A binder for CutA, the periplasmic divalent cation tolerance protein from Alphaproteobacteria, faces a chemically mixed site. Small nonpolar side chains and backbone groups lie among acidic and basic residues, and any polar group the binder covers gives up its contact with water. The starting design is a 71-residue minibinder that meets this surface with two helices.

Target: MTEAAKGVIVLYTTWPDRESVERAAGRLLEDRLIACANILGESRSIYRWEGEVQSEREIIALFKTSAGAAERTRDALLALHPYDEPCILALESTAPLSASGFTDWVREQTA

Starting design: NSAEWLRRPERKLPSLQRKLAELLRQIEASGEPSEEQRREAESLIVQIAILKQVIPEERAALARAAAQAQQ

Structure prediction before any mutation:
């Protein structure tokens, strides 16, 4: 009842191409580390590097997992990601404002 | 630079193994791990285990693709 009341953890990530993110999503699902992945269309990443503004095309992916699986999922993403220092950002959801059937399902899929 | 962030699992594994070995040597020298060192070691161990599983799977997939392209 205690930790189970926490909501879904959303891992916000960026990827260099669709093949890499789809491969990672498939393994994460197979290992029951996530309940689902939302792979968005291309995005443009704009950032400063060595004094210069850079612009690159990337794929944004949102992985839905439980609090209990989040740490293992981050470590799996670190291993599977083609970057050495990938963007992996954990976002907490507000459980009382989330649909409980969905949060329950996420917990069940990642048990 | 940012282009150097891309790596293949086969190249990533030795890098992570070296990081773990260096971390374990530092812990042994100090006698006891800090909380940060313990979390880092656990993360590296998980990553290494996953890569050891993935590398043979990717090699097999690559070999199959190469064989099909030659037909």
């Amino acid at each position: 009842m205690t930790e189970a009341a926490k909501g879904v953890i959303v891992l916000y990530t960026t990827w260099p191409d669709r093949e890499s993110v789809e491969r990672a999503a498939g393994r994460l699902l197979e290992d029951r580390l996530i309940a689902c992945a939302n792979i968005l269309g291309e995005s443009r990443s704009i950032y400063r590097w060595e004094g210069e503004v850079q612009s690159e095309r990337e794929i944004i992916a949102l992985f839905k997992t439980s609090a209990g699986a989040a740490e293992r999922t981050r470590d799996a993403l670190l291993a599977l990601h083609p970057y050495d220092e990938p963007c992996i950002l954990a976002l907490e959801s507000t459980a009382p404002l989330s649909a409980s059937g969905f949060t329950d399902w996420v917990r069940e899929q990642t048990a | 630079n940012s282009a150097e962030w891309l790596r293949r699992p086969e190249r990533k594994l030795p890098s992570l193994q070296r990081k773990l070995a260096e971390l374990l040597r530092q812990i042994e020298a100090s006698g006891e791990p800090s909380e940060e060192q313990r979390r880092e070691a656990e993360s590296l161990i998980v990553q290494i285990a996953i890569l050891k599983q993935v590398i043979p799977e990717e090699r097999a997939a690559l070999a199959r693709a190469a064989a099909q392209a030659q037909q």

Every structure and outcome here is computed, and none comes from an assay. Each variant makes substitutions in the current lead, initially the starting design, and is compared with it.

## Variant 1

Binder E4, in helix 1, has no steady contact. In helix 2, Q47 rests on target D75, L78 and A79, and E57 forms a salt bridge with target R27. How would affinity compare after E4R, Q47L and E57M?

Prediction: Lower. No reliable pose emerges. Removing the salt bridge may contribute, but the substitutions cannot be judged separately.

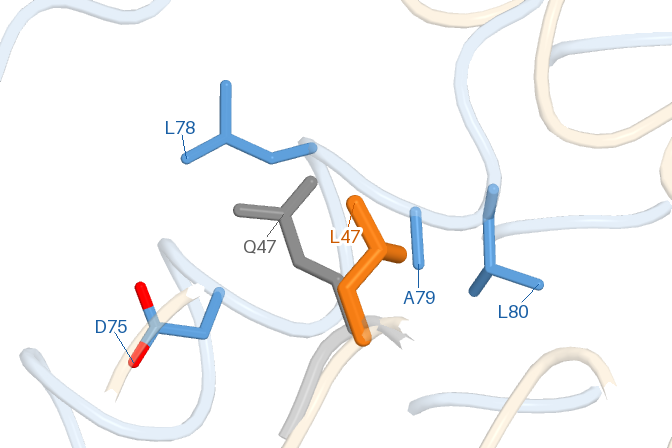
Q47L laid onto the lead's pose by target D75, L78, A79 and L80, with the old side chain gray, the new orange and target residues blue. Only one of the repeated predictions is pictured each time, with dashes for its possible hydrogen bonds; some don't hold up in repeat predictions, and the text doesn't count them.

## Variant 2

Binder R8, in helix 1, has no regular partner. How does R8M change affinity?

Prediction: It probably stays about the same. M8 lies against target P82, and binder W5 reaches target S20, but these additions appear to be worth little. The lead stays.

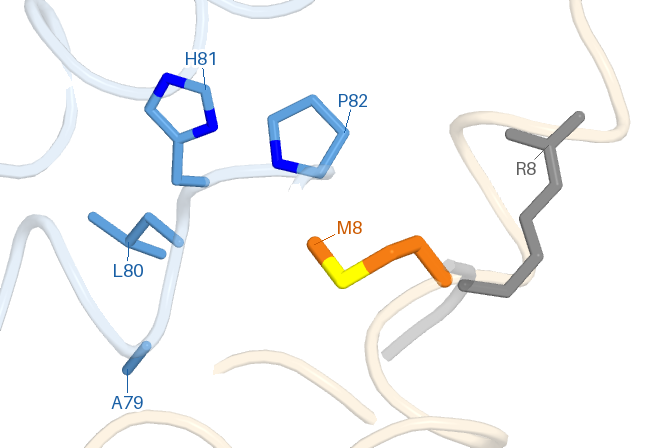
R8M beside target A79, L80, H81 and P82.

## Variant 3

Binder K12, in helix 1, hydrogen-bonds to the backbone of target L78, A79 and H81, while V54 and E57 engage target R27. If we make K12N, V54M and E57I, do we lose affinity?

Prediction: Yes, it falls, and the pose is uncertain. Asparagine may be too short for lysine's role, and isoleucine cannot form a salt bridge, though neither effect is isolated.

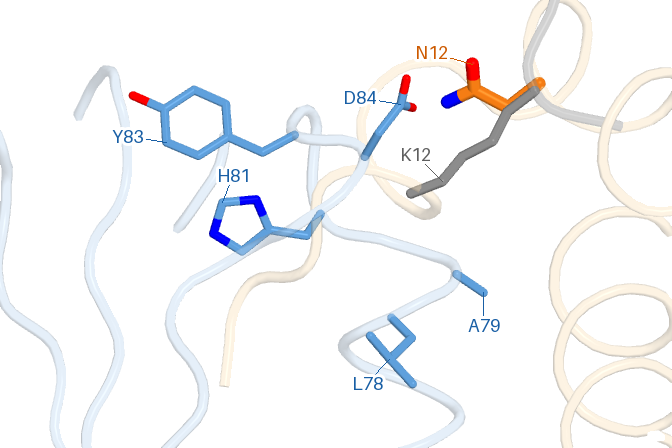
K12N overlaid on the lead's pose near target L78, A79 and H81.

## Variant 4

Binder R7 has no steady contact, E57 pairs with target R27, and E58 grazes target R23. Do R7W, E57N and E58Q give better affinity than the current lead has?

Prediction: No, poorer, with no dependable pose. Neutralizing acids near target arginines could be costly, but so could the bulky tryptophan.

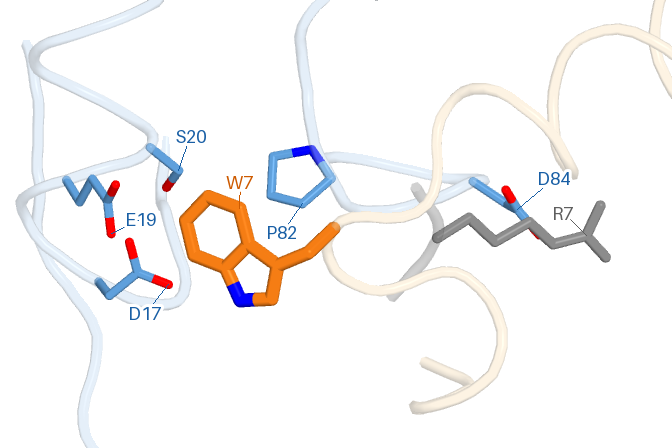
R7W overlaid on the lead's pose near target E19, S20, P82 and D84.

## Variant 5

Binder E4 and R7 hold nothing steadily, and E58 only brushes target R23. Is binding better after E4D, R7D and E58G, or not?

Prediction: It is worse, and the placement is doubtful. The old contacts explain little, although aspartate and glycine both tend to destabilize helices.

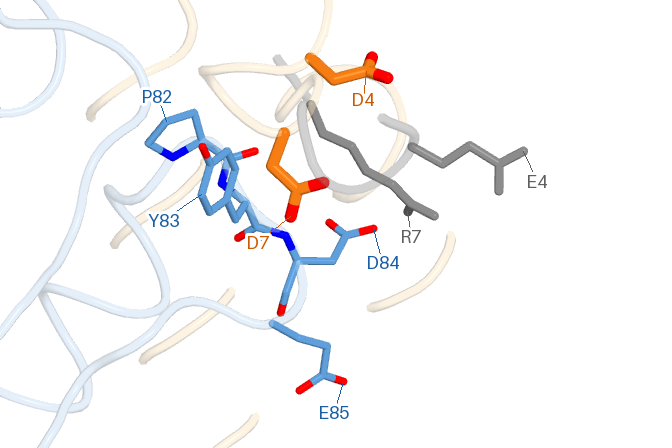
E4D and R7D overlaid on the lead's pose near target P82, Y83, D84 and E85.

## Variant 6

Binder K12 donates hydrogen bonds to the target backbone where a helix gives way to a loop. Does K12L weaken or strengthen the association?

Prediction: It weakens it, leaving no trustworthy pose. Carbonyls at a helix end often lack partners, and leucine presumably fails because it offers them neither a donor nor a positive charge.

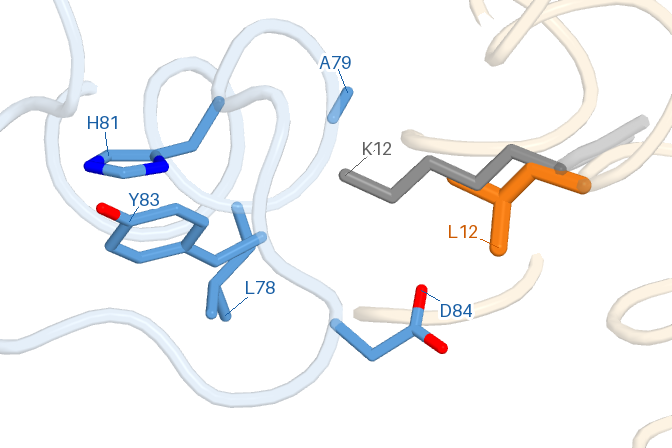
K12L overlaid on the lead's pose near target L78, A79 and H81.

## Variant 7

Binder I50, in helix 2, sits against target A76, A79 and L80. Imagine a version differing only by I50V. How would its affinity compare?

Prediction: Roughly unchanged, so the lead stays. V50 keeps the same partners, suggesting that a smaller branched side chain suffices. Elsewhere, binder N1 gains a hydrogen bond to target Y47.

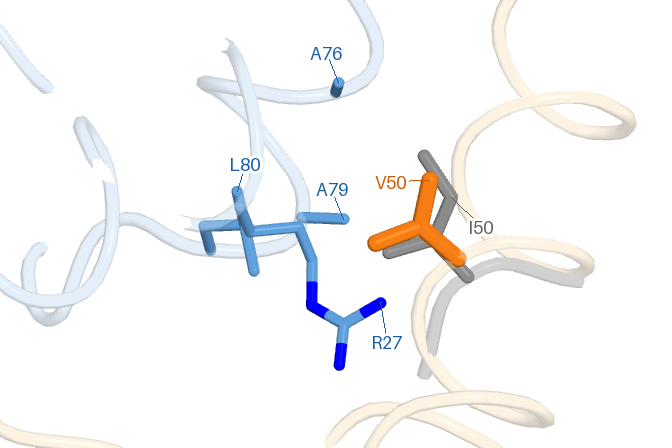
I50V beside target A76, A79 and L80.

## Variant 8

Binder S2, R8 and L24, all in helix 1, lack steady contacts. How do S2A, R8M and L24E change affinity?

Prediction: They probably raise it, and this becomes the current lead. The pose shifts: M8 covers target L80, H81 and P82, binder K12 gains the backbone of target Y83, and binder I50 leaves target L80. A2 and E24 remain without regular partners. Since R8M alone was neutral, the gain seems to need at least one of them, perhaps acting through the binder's fold.

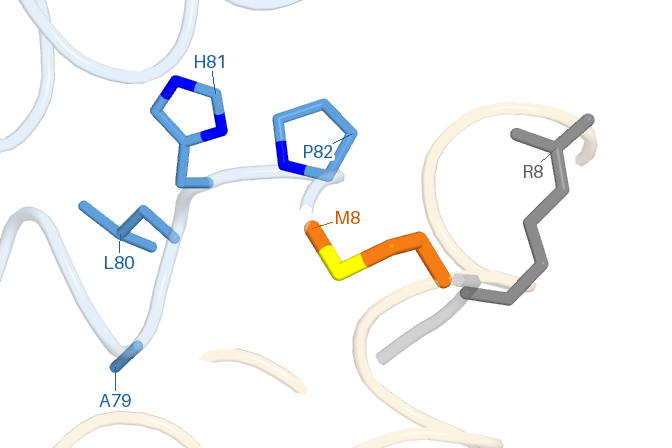
R8M with target A79, L80, H81 and P82.

## Variant 9

Binder N1, at the chain's tip, has no steady contact in the current lead. If we make N1S, do we lose affinity?

Prediction: No, we gain it, and S1 is carried forward. It forms a backbone hydrogen bond with target E19, and binder W5 reaches target L80. A backbone bond does not require serine, so the benefit may be indirect.

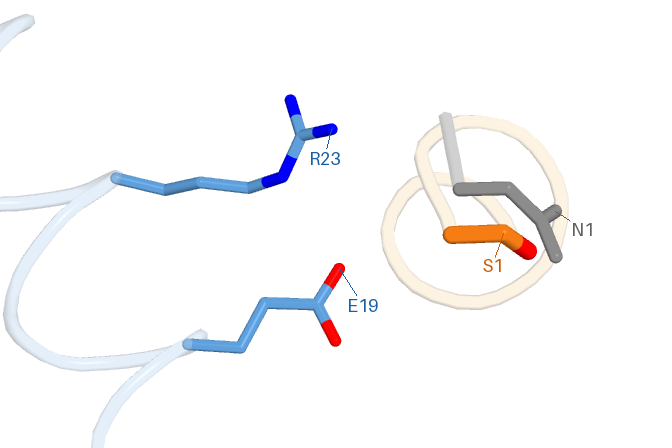
N1S near target E19 and R23.

## Variant 10

Binder W5, in helix 1, lies across target S20, R23 and L80. Does W5F give better affinity than the current lead has?

Prediction: No, poorer. F5 keeps target S20 and R23 but loses L80, so the smaller ring probably cannot span the patch.

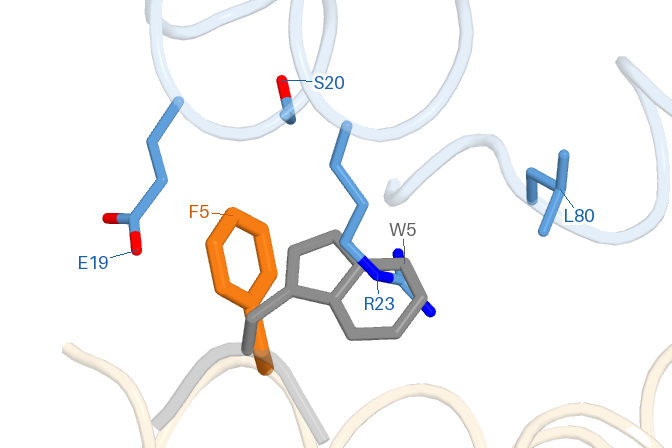
W5F among target E19, S20, R23 and L80.

## Variant 11

Binder P9, in helix 1, makes no lasting contact. Is binding better after P9L, or not?

Prediction: Far better, and this becomes the current lead. L9 settles on target L80, which binder M8 releases, and binder W5 adds target A24. Binder E58 loses a salt bridge to target R23. Leucine likely helps by burying nonpolar surface, and replacing proline may also steady the helix.

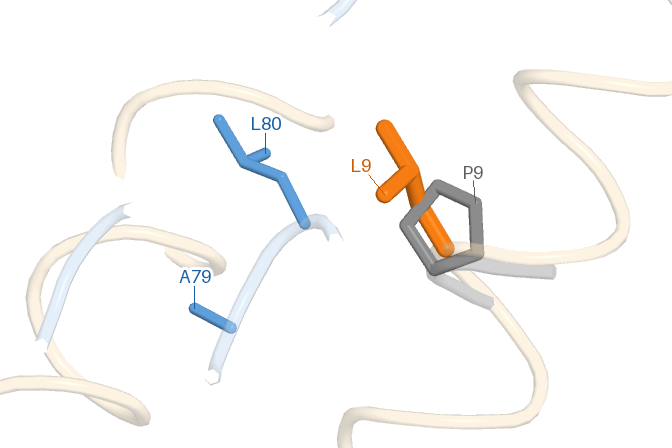
P9L beside target A79 and L80.

## Variant 12

Binder I50 now touches target R72, A76 and A79. In this setting, does I50V weaken or strengthen the association?

Prediction: Neither, so I50 stays. V50 trades target R72 for L80 while keeping both alanines, which again suggests some latitude in size.

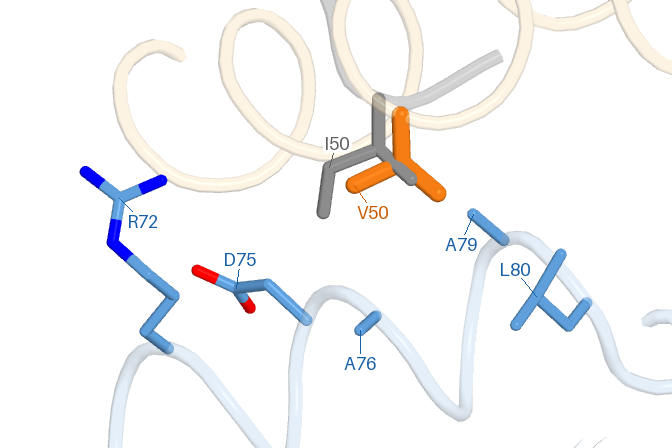
I50V with target R72, A76, A79 and L80.

## Variant 13

Binder K12 bonds to the backbone of target L78, H81 and Y83 and rests on A79. Binder V54 leans on target R27, and E58 forms a salt bridge with it. How would affinity compare after K12R, V54S and E58R?

Prediction: Much lower. Yet R12 keeps the backbone bonds and adds a salt bridge to target D84, and S54 hydrogen-bonds to target R27. R58 has no steady partner, while binder S1 and W5 lose target E19 and S20, respectively. Reversing a charge beside R27 and removing nonpolar cover may outweigh the new bonds, but no substitution is isolated.

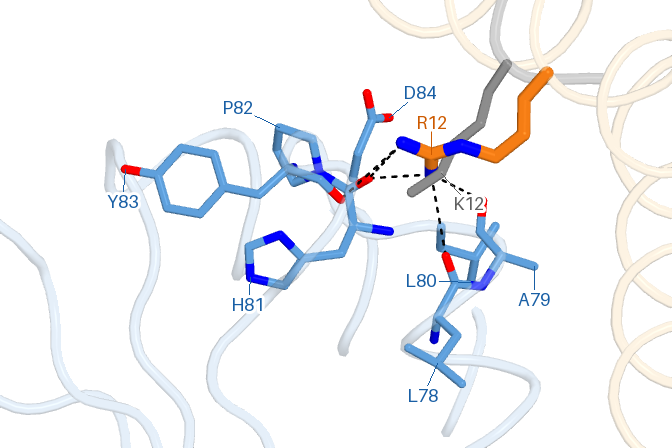
K12R among target L78, A79, H81, Y83 and D84.

## Variant 14

Binder K12 holds the target backbone, Q47 covers target D75, L78 and A79, and E57 pairs with target R27. How do K12Q, Q47M and E57K change affinity?

Prediction: They probably lower it sharply, and no convincing pose remains. Losing the charge at binder position 12 and turning lysine toward target R27 are both plausible causes.

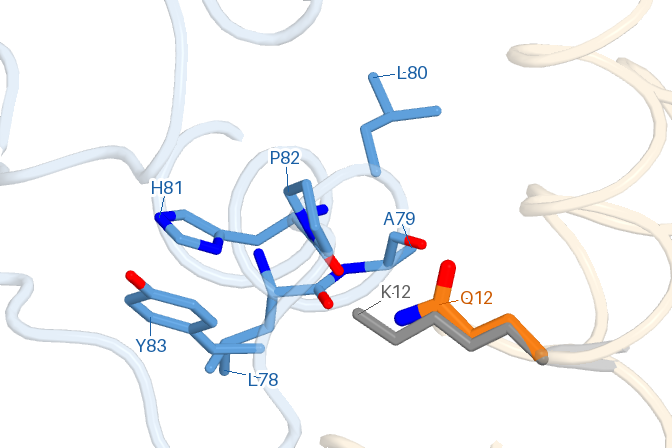
K12Q overlaid on the lead's pose near target L78, H81 and Y83.

## Variant 15

Binder Q47 lies against target D75, L78 and A79. If we make Q47E, do we lose affinity?

Prediction: Yes, it falls steeply. E47 keeps target L78 and A79 but loses D75. With shape nearly unchanged, repulsion between the acids is the likely reason.

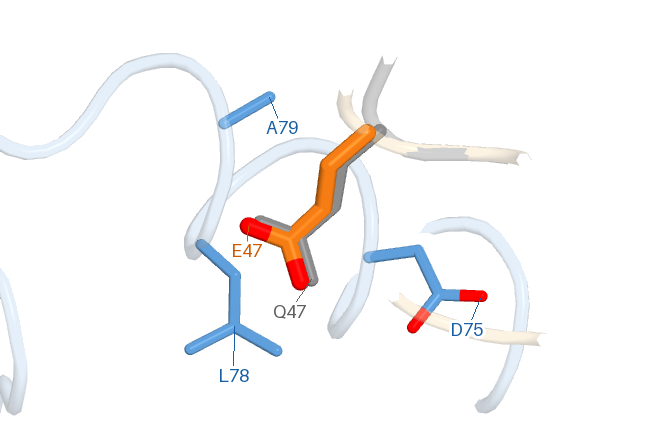
Q47E beside target D75, L78 and A79.

## Variant 16

Binder K12 reaches the backbone of target L78, H81 and Y83. Does K12H give better affinity than the current lead has?

Prediction: No, far poorer, with no reliable pose. Histidine can donate hydrogen bonds, but it is shorter, stiffer and mostly neutral, so it probably cannot stand in for lysine's ammonium group.

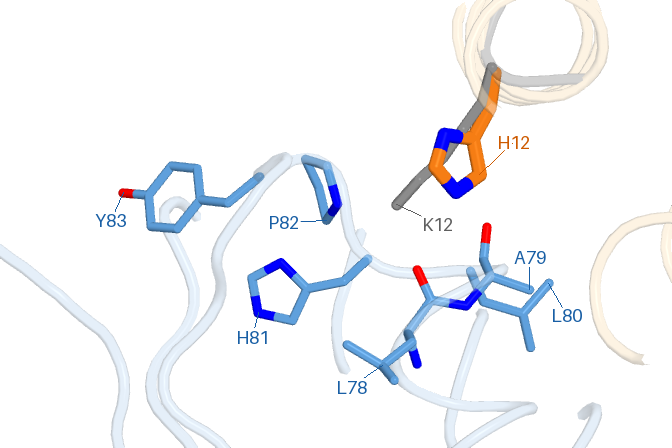
K12H overlaid on the lead's pose near target L78, H81 and Y83.

## Variant 17

Binder L9 touches target L80, V46 touches target D75, and Q47 spans target D75, L78 and A79. Is binding better after L9E, V46E and Q47E, or not?

Prediction: It is far worse, and the pose is unresolved. Q47E was already very costly alone. The others would bring acids against a leucine and an aspartate, but their share is unknown.

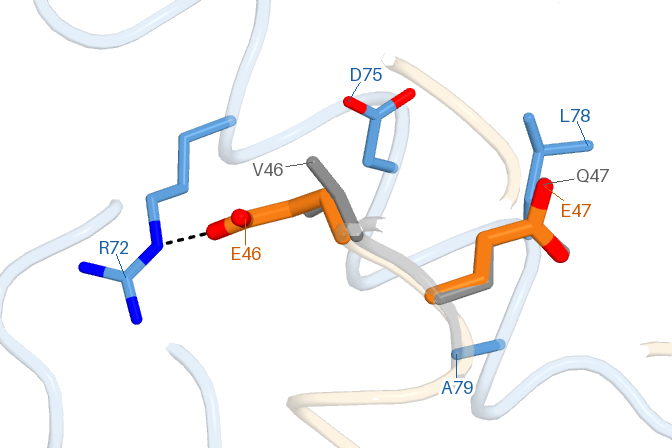
Q47E and V46E near target R72, D75, L78 and A79.

## Variant 18

Binder S1 has a backbone bond with target E19, V46 rests on target D75, and Q47 on target D75, L78 and A79. Do S1N, V46P and Q47R weaken or strengthen the association?

Prediction: They weaken it. All the new residues keep the old partners, but binder S43 loses its hydrogen bond to target D75, and binder K12 swaps the backbone of target Y83 for A79. Proline may distort helix 2, and S1N undoes an earlier gain, so arginine's effect is unclear.

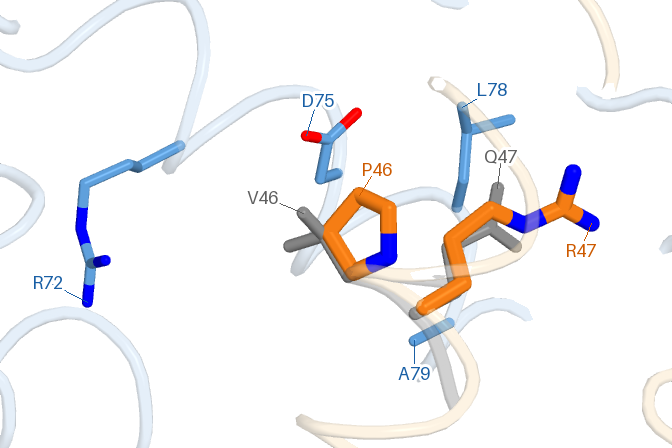
Q47R and V46P near target R72, D75, L78 and A79.

## What the predictions favor

The best design is variant 11, carrying N1S, S2A, R8M, P9L and L24E. It has a confidently modelled interface and is predicted to bind far better than the start.

Final design: SAAEWLRMLERKLPSLQRKLAELERQIEASGEPSEEQRREAESLIVQIAILKQVIPEERAALARAAAQAQQ

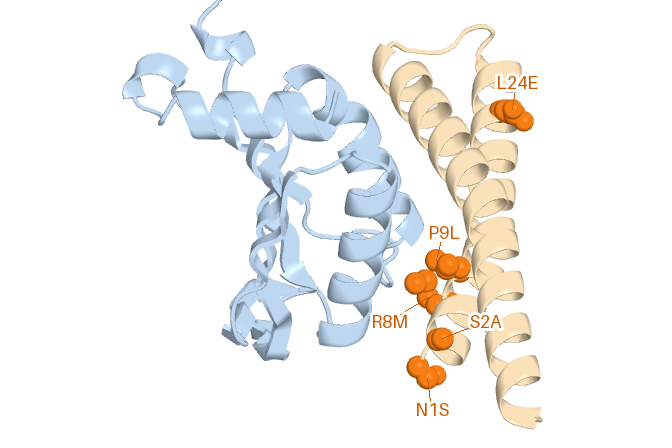
The whole final complex, with the target pale blue, the binder pale orange and side chains that differ from the start as orange spheres.

The predictions favor nonpolar cover around target L80, supplied by tryptophan at binder position 5 and leucine at 9, with M8 on neighboring target H81 and P82. Over target A76 and A79, binder position 50 accepts isoleucine or valine. Serine is preferred to asparagine at position 1, for reasons the contacts leave open.

Binder position 12 favors a long, positive donor for the target backbone at L78, H81 and Y83. Lysine serves, while arginine was seen only within a much poorer combination. Near target D75, the favored design has neutral S43, V46 and Q47. At target R27 it has V54 and the acids E57 and E58, although these were changed only alongside other substitutions.

The predictions argue against leucine or histidine at binder position 12, a smaller ring at 5 and glutamate at 47. With less certainty, they also discourage proline within the contacting helices and positive charges facing target R27.